# Side-chain chemistry at a nanobody interface with a polyketide cyclase

This site on a Terasakiella polyketide cyclase mixes aromatic and aliphatic side chains with charged groups and polar loops. A binder must cover the nonpolar surface without stranding polar groups away from water or a partner.

Target sequence: MYVNSKSLTVNVSAEKLFNFLSTPENLPKWAINYCHSIQKDGDVYRIHGPMGESYFHIKADAQSGVIDMYGGSSKDTLHPFPSRVVTLPDGSAHLTMTCVMMEDLSEDDIKKLEQSFAEEFDMLRQQVTA

Starting nanobody: QVQLQESGGGLVQAGGSLRLSCAASGTTSSIKAMGWYRQAPGKERELVAGINDVGSTSYADSVKSRFTISRDNAKNTVYLQMNSLKPEDTAVYYCAALIDPMFGIEYWGQGTQVTVSS

The two are predicted to dock like this:
């Protein structure tokens, strides 16, 4: 099992960052290694990504800043990717996102994961500060 | 770690057929999707066909109805049946495996050349 949390601080309001992340249609703008396009499909979204089709949805609560993202190959077995946006004392926004994978990751797998997070968090920063 | 080994490439006349195979080894229980990309000289690598762990398939428009992807989950092997081959199908074909679509963890084979003569 692999468990790790990643964070991002951006000089925007928590409301702005939360609203951007909690809008599924924004996914292809920042999660570029995961989502090339997205369409609504009933209660979930259908994603076209690097290896074809998968499913995605979000449960978000603006008062707490919680954004629970869910993804997977089947509408019935989606895995959670929990995150939260908070306001820092200087008024900036701070995001934490937890990655949990049930398999043991090799050092090479961990390097790929870390690089993918860095690229996507950089895109996220660019999108909300533009 | 996942290792991918392609086989079945070669030279074939236009209108002919080839069957590519890709065997996965290593930590294969984490594979969520497998598929085939191809890269022609001077072009970007493009998705040809993919199949996920529940059997759902995707195809590039240029290969629909001519190519069929299938998976033997017991052997962790995917196959690409390529029929009615055209000279524009000439490329290096790469097997790819996706461990987690959300985080973009992917592995690549070494590639196998497919050459379609006119």
């Amino acid at each position: 099992m692999y468990v790790n949390s990643k964070s991002l601080t951006v000089n925007v309001s928590a409301e702005k960052l939360f609203n951007f992340l909690s809008t599924p249609e924004n996914l292809p703008k920042w999660a570029i290694n995961y989502c090339h396009s997205i369409q609504k499909d009933g209660d979930v979204y259908r994603i076209h990504g690097p290896m074809g089709e998968s499913y995605f949805h979000i449960k978000a609560d603006a008062q707490s800043g919680v954004i629970d993202m869910y993804g997977g190959s089947s509408k019935d077995t989606l895995h959670p990717f929990p995150s939260r946006v908070v306001t820092l004392p200087d008024g900036s926004a701070h995001l934490t996102m937890t990655c949990v994978m049930m398999e043991d990751l090799s050092e090479d797998d961990i390097k790929k994961l870390e690089q993918s997070f860095a690229e996507e968090f950089d895109m996220l920063r660019q999108q909300v500060t533009a | 770690q996942v290792q991918l080994q392609e086989s079945g490439g070669g030279l074939v006349q236009a209108g002919g057929s080839l069957r590519l195979s890709c065997a996965a080894s290593g930590t294969t229980s984490s594979i969520k999707a497998m598929g085939w990309y191809r890269q022609a000289p001077g072009k970007e690598r493009e998705l040809v066909a993919g199949i996920n762990d529940v059997g759902s398939t995707s195809y590039a428009d240029s290969v629909k109805s001519r190519f069929t992807i299938s998976r033997d989950n017991a052997k962790n092997t995917v196959y690409l049946q390529m029929n009615s081959l055209k000279p524009e199908d000439t490329a290096v074909y790469y097997c790819a495996a996706l461990i987690d679509p959300m985080f973009g963890i992917e592995y690549w084979g070494q590639g196998t050349q497919v050459t379609v003569s006119s």

All structures and outcomes here are computed predictions, not measurements. Residues are numbered sequentially along each chain and belong to the nanobody unless marked as the target's. Each design is made from and compared with the baseline, the best design so far.

## The CDR loops and the target's loops and strands

N52T in CDR2 with A96V in CDR3 is predicted to be helpful, and both mutations carry forward. The two positions keep their partners, target S73 and M51 respectively. Valine may cover the methionine better than alanine does, although its effect is not isolated.

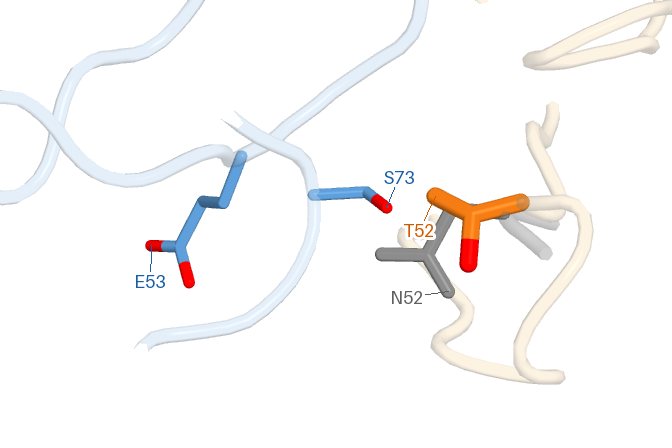
N52T near target E53 and S73, with the old side chain gray, the new one orange and target residues blue. Here and below, any dashes link polar atoms that lie close in one sampled model; the text goes by what most predictions agree on, which may be fewer bonds.

G50D in CDR2 with F103W in CDR3 scores far below the baseline. The model cannot place this nanobody reliably. F103 had nestled among target F81, C99, M101, L113 and F117, where tryptophan may be too large; alternatively, aspartate may sit poorly beside target M51.

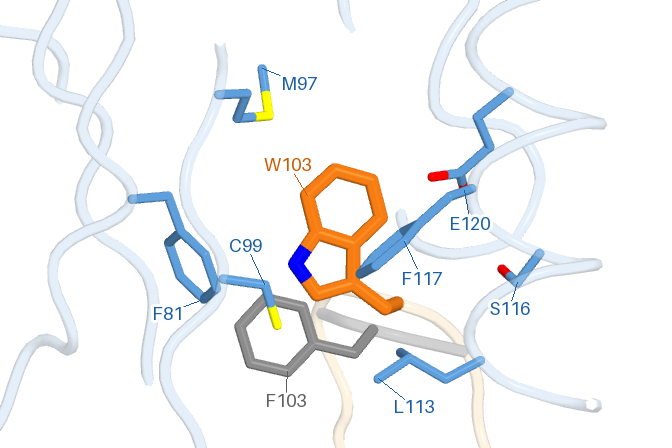
F103W with target F81, C99, L113 and F117.

I31Y in CDR1 with I99R in CDR3 is expected to enhance affinity, and the pair joins the baseline. Where isoleucine only grazed target D109, arginine forms salt bridges with target E103 and D109 and a hydrogen bond to the backbone of target D104. Charge pairing is the likelier explanation, since position 31 has no consistent contact before or after.

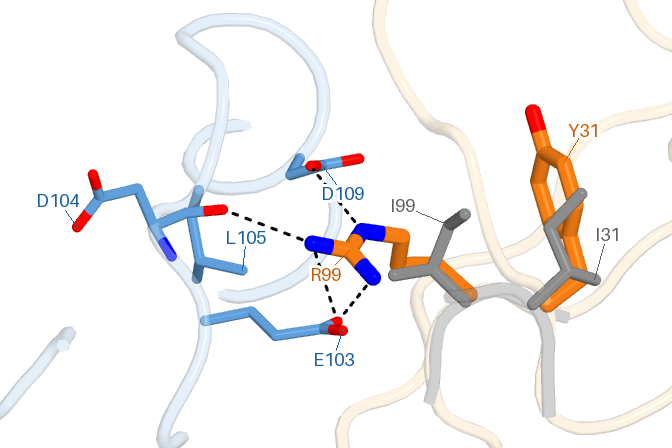
I99R and I31Y with target E103, D104 and D109.

V96L with F103Y is predicted to be harmless but no improvement, so the baseline stands. L96 reaches target P50 as well as M51. Y103 keeps most of the nonpolar contacts, losing target F117 but hydrogen bonding to the backbone of target V100, which suggests room for a hydroxyl.

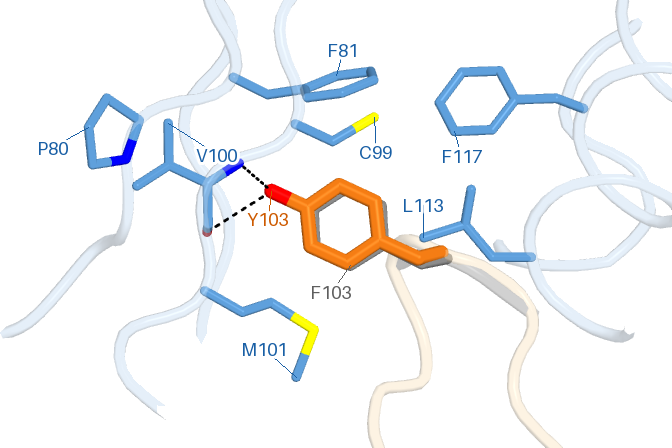
F103Y with target F81, V100 and F117.

G104A with I105L, both in CDR3, gives a predicted loss. The alanine meets target N33, while the leucine trades target K112 for M101. Nearby, Y107 loses its hydrogen bond to the backbone of target D109, so the added methyl or altered branching may disturb the loop's seating.

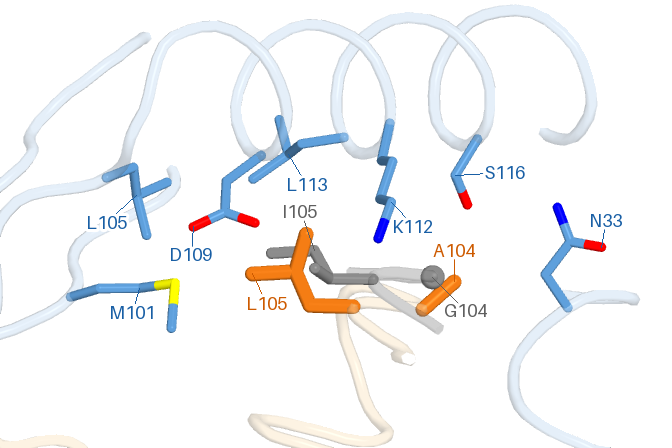
I105L and G104A with target N33, M101, K112 and L113.

G35S in CDR1 with P101Y in CDR3 is less likely to bind, by the model. Position 35 stays marginal. Tyrosine makes more contact than proline did, lying against target M51, G72, S73 and H79, but framework Y37 and L47 both lose target M51. The new contacts may come at the expense of existing ones.

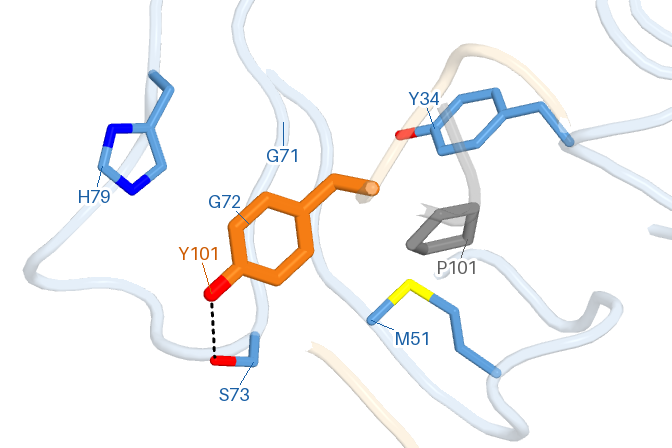
P101Y with target M51, G72, S73 and H79.

## CDR3 along the target helix, and neighboring CDR2 positions

I105Q with Y107L is predicted to be very harmful, and no dependable binding geometry emerges. I105 had lain against target L105, D109, K112 and L113, while Y107 hydrogen bonded to target D109 and rested on target K112. Glutamine makes the first position polar, and leucine strips the second of its ring and hydroxyl; either could matter.

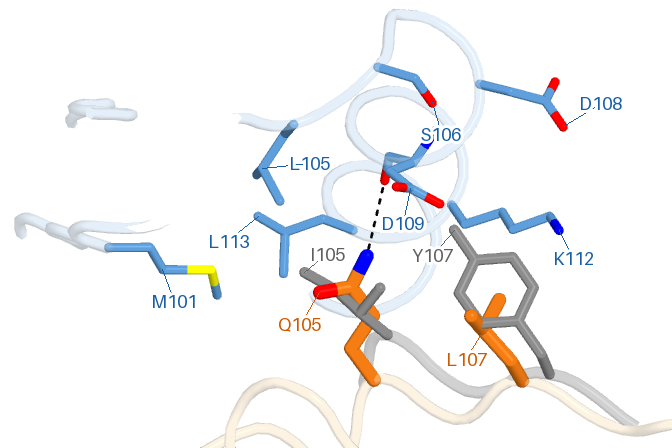
I105Q and Y107L with target L105, D109, K112 and L113.

D53I in CDR2 with Y107V brings a large predicted loss. The placement is again too uncertain to show new contacts. D53 only brushed target S73, so the loss of tyrosine's hold on the helix seems the likelier cause.

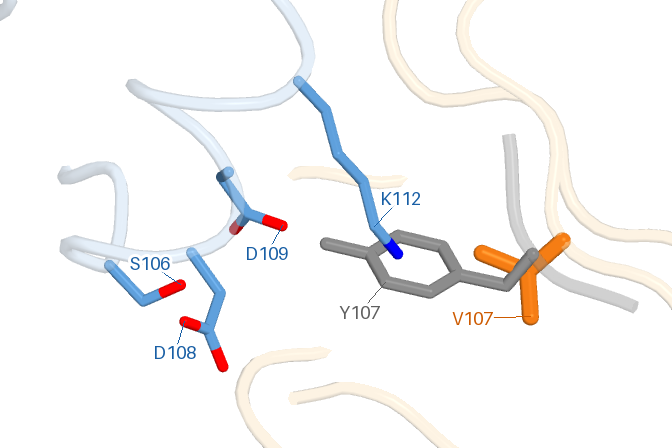
Y107V with target D109 and K112.

L98W with F103E is expected to reduce affinity. The glutamate keeps only target C99 and L113 of phenylalanine's partners and puts a charge in nonpolar surroundings. W98 covers target P50 and M51, but Y37, L47 and V96 lose that methionine, suggesting crowding.

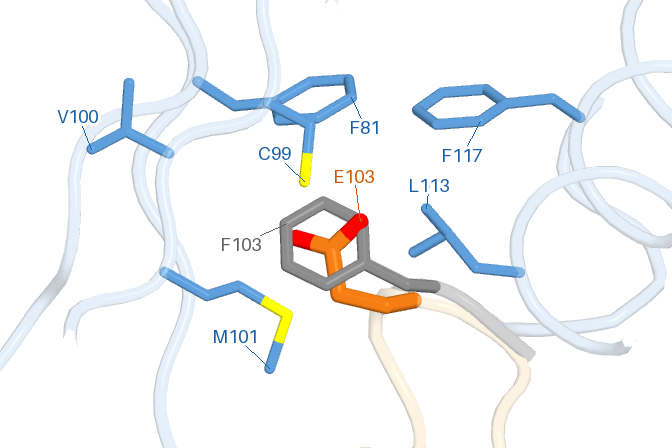
F103E with target F81, C99, L113 and F117.

G50S with Y107E scores below the baseline. S50 gains a hydrogen bond to the backbone of target M51. E107 forms a salt bridge with target K112 but lies close to target D109, where repulsion probably replaces tyrosine's hydrogen bonds. The nanobody shifts, and R99 loses its bridge to target E103.

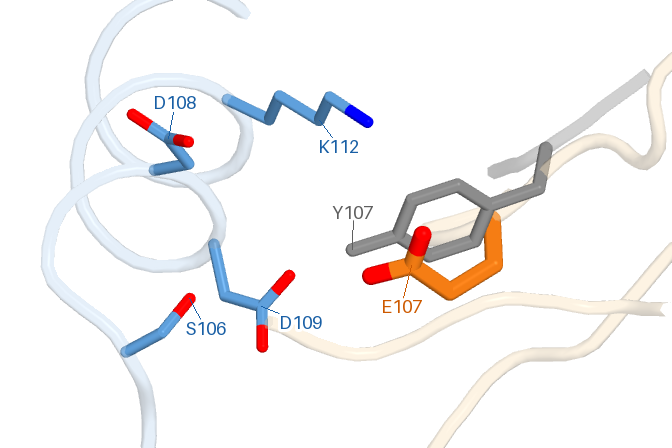
Y107E with target D108, D109 and K112.

S58K in CDR2 with Y107Q is much less likely to bind, by the model. Lysine gives up serine's hydrogen bond to the backbone of target E53. Glutamine still bonds to target D109 but loses that residue's backbone and the contact with target K112, so a polar tip alone may not replace tyrosine.

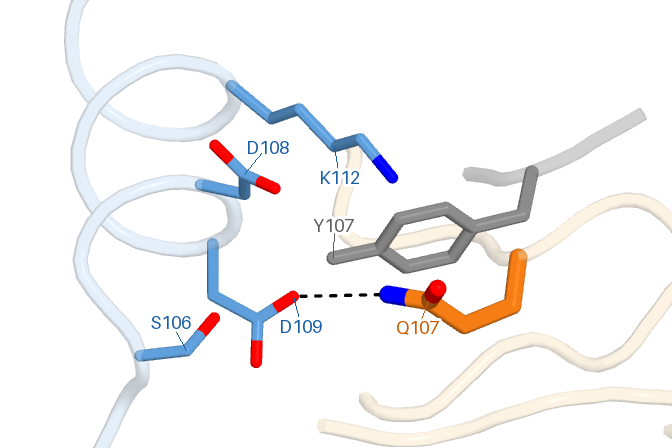
Y107Q with target D109 and K112.

## Central CDR3 and the CDR1 edge

D100N with P101I yields a predicted gain, and both mutations are kept. Position 100 stays against target M101, and isoleucine, like proline, touches the target only lightly. A salt bridge to target E103 passes from R99 to K32. Removing a negative charge near this acidic loop may help, but the direct contacts explain little.

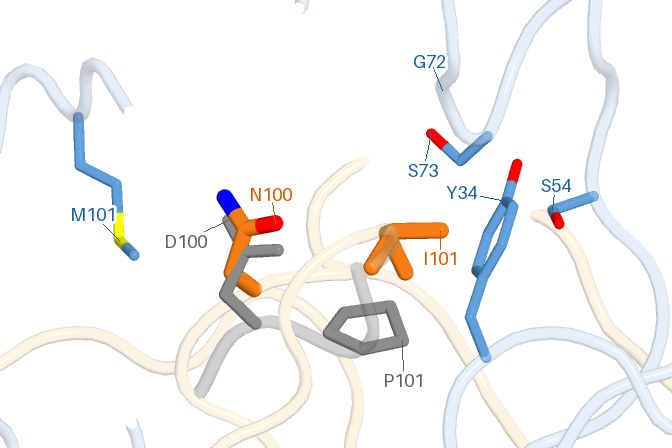
P101I and D100N with target Y34, G72, S73 and M101.

S30G with R99G is expected to reduce affinity sharply. Position 30 has no stable partner in either form, whereas G99 forfeits arginine's packing and salt bridge with target D109. The glycines may also loosen their loops.

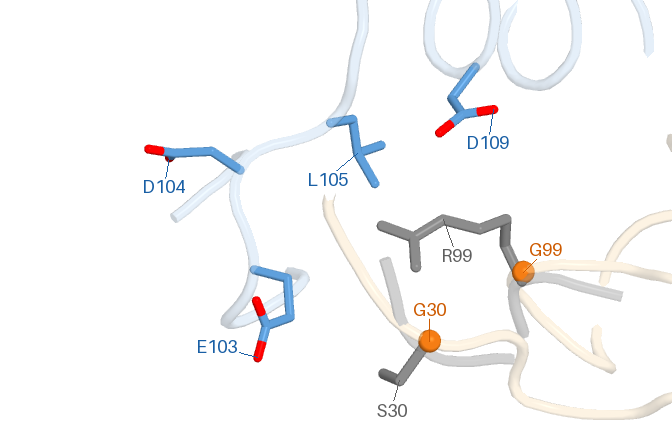
R99G and S30G with target E103 and D109.

S30P with I105Y scores far below the baseline. Proline finds no lasting contact. Tyrosine retains target K112 and L113 but loses target M101, L105 and D109, and the E106 backbone no longer bonds to target K112. The ring appears to fit poorly in isoleucine's space.

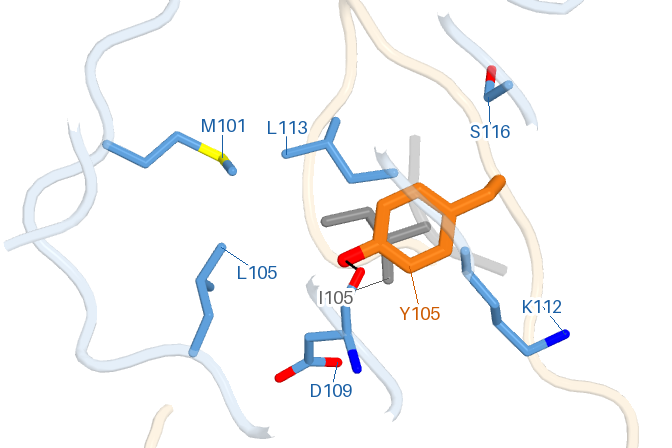
I105Y with target M101, L105, K112 and L113.

## Around target M51, S73 and F81

V96I with L98F is predicted to be harmful. Both positions still contact target M51, and phenylalanine adds target P50. The contacts do not explain the loss, though excess bulk is possible.

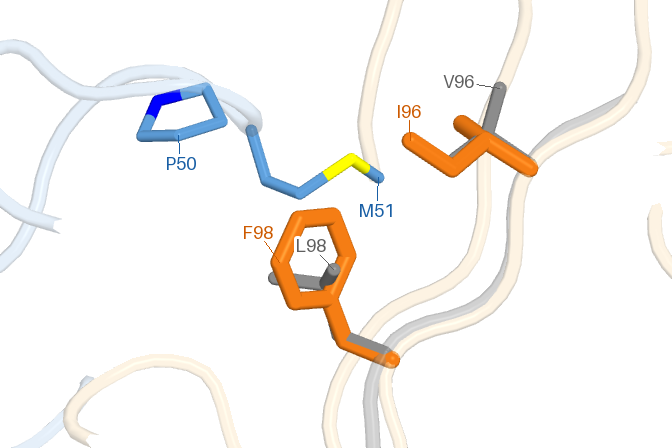
L98F and V96I with target P50 and M51.

T52N with L98V is more likely to bind, by the model, and becomes the baseline. The restored asparagine still meets target S73, and valine still meets target M51. D53 now hydrogen bonds to target S73, V54 rests against it, and I101 reaches target G72. A smaller residue at 98 may let the loops settle closer, though N52 could also contribute.

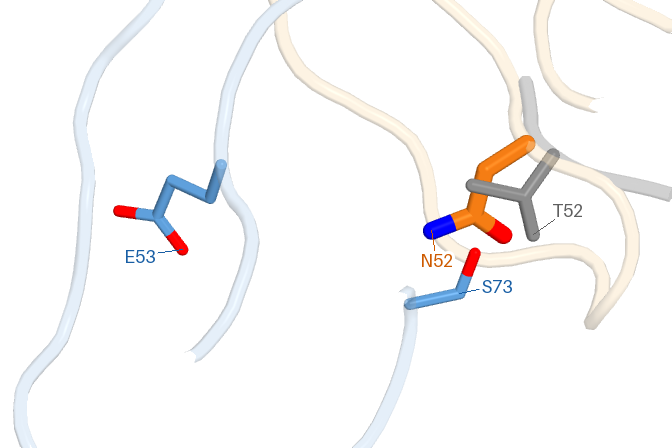
T52N with target E53 and S73.

M102F with I105R produces a large predicted loss. Phenylalanine keeps methionine's partners, target Y34, G71 and F81. Arginine bridges to target E119 but leaves target M101, L105 and L113, suggesting that the salt bridge does not repay the lost nonpolar burial.

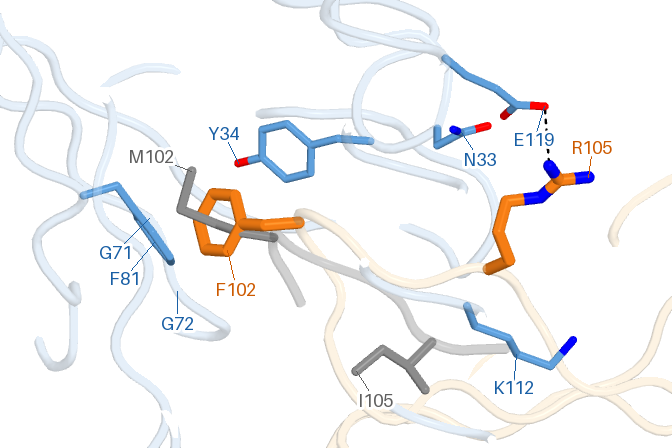
M102F and I105R with target Y34, F81, K112 and E119.

G50D with V54I, both in CDR2, is predicted to be strongly harmful. Aspartate presses against target M51, which glycine hardly reached, probably shedding water without gaining a countercharge. Position 54 moves from target S73 to S74, and S58 loses its bond to the backbone of target E53.

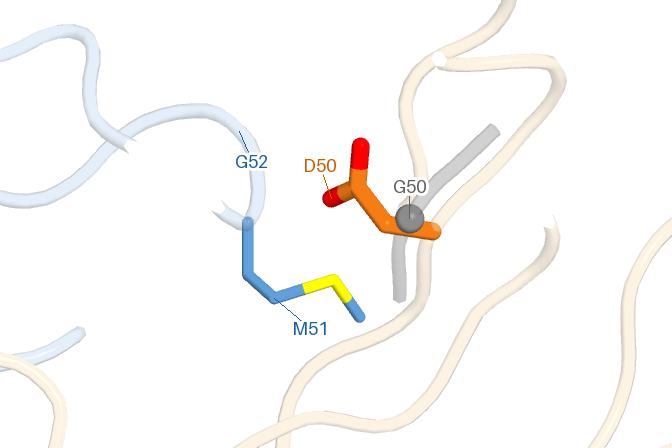
G50D with target M51 and G52.

## The whole interface

The best design comes from T52N with L98V. It differs from the start by I31Y, A96V, L98V, I99R, D100N and P101I, scores far above it, and has a confidently predicted interface.

Final sequence: QVQLQESGGGLVQAGGSLRLSCAASGTTSSYKAMGWYRQAPGKERELVAGINDVGSTSYADSVKSRFTISRDNAKNTVYLQMNSLKPEDTAVYYCVAVRNIMFGIEYWGQGTQVTVSS

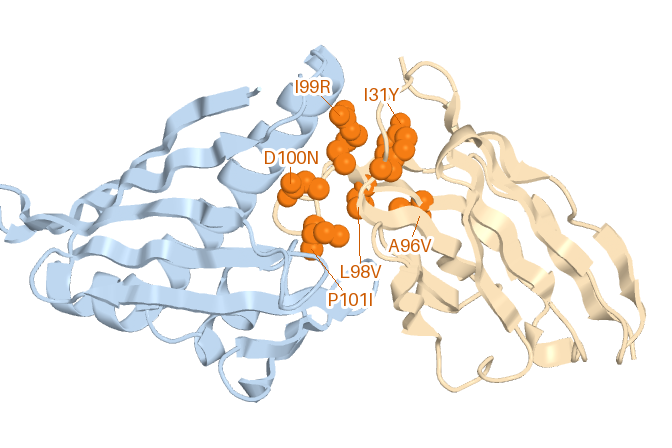
The final complex, with the target pale blue, the nanobody pale orange and side chains that differ from the start as orange spheres.

Because the mutations come in pairs, preferences at single positions are inferences. The predictions favor a nonpolar CDR3 core: M102 against target Y34 and F81, phenylalanine or tyrosine at 103 among target F81, C99 and L113, and isoleucine at 105 along the helix. Beside it, they favor arginine at 99 for target D109, tyrosine at 107 for target D109 and K112, and neutral N100 paired with I101. Target M51 appears best served by compact side chains such as V96 and V98, with glycine at 50. K32, Y37, D53 and S58 supply polar contacts around the rim.

The predictions disfavor acids at 50, 103 or 107, aromatic bulk at 98 or 101, and the replacements tried for R99, I105 and Y107. A new hydrogen bond or salt bridge seldom brings a predicted gain when established packing is lost with it.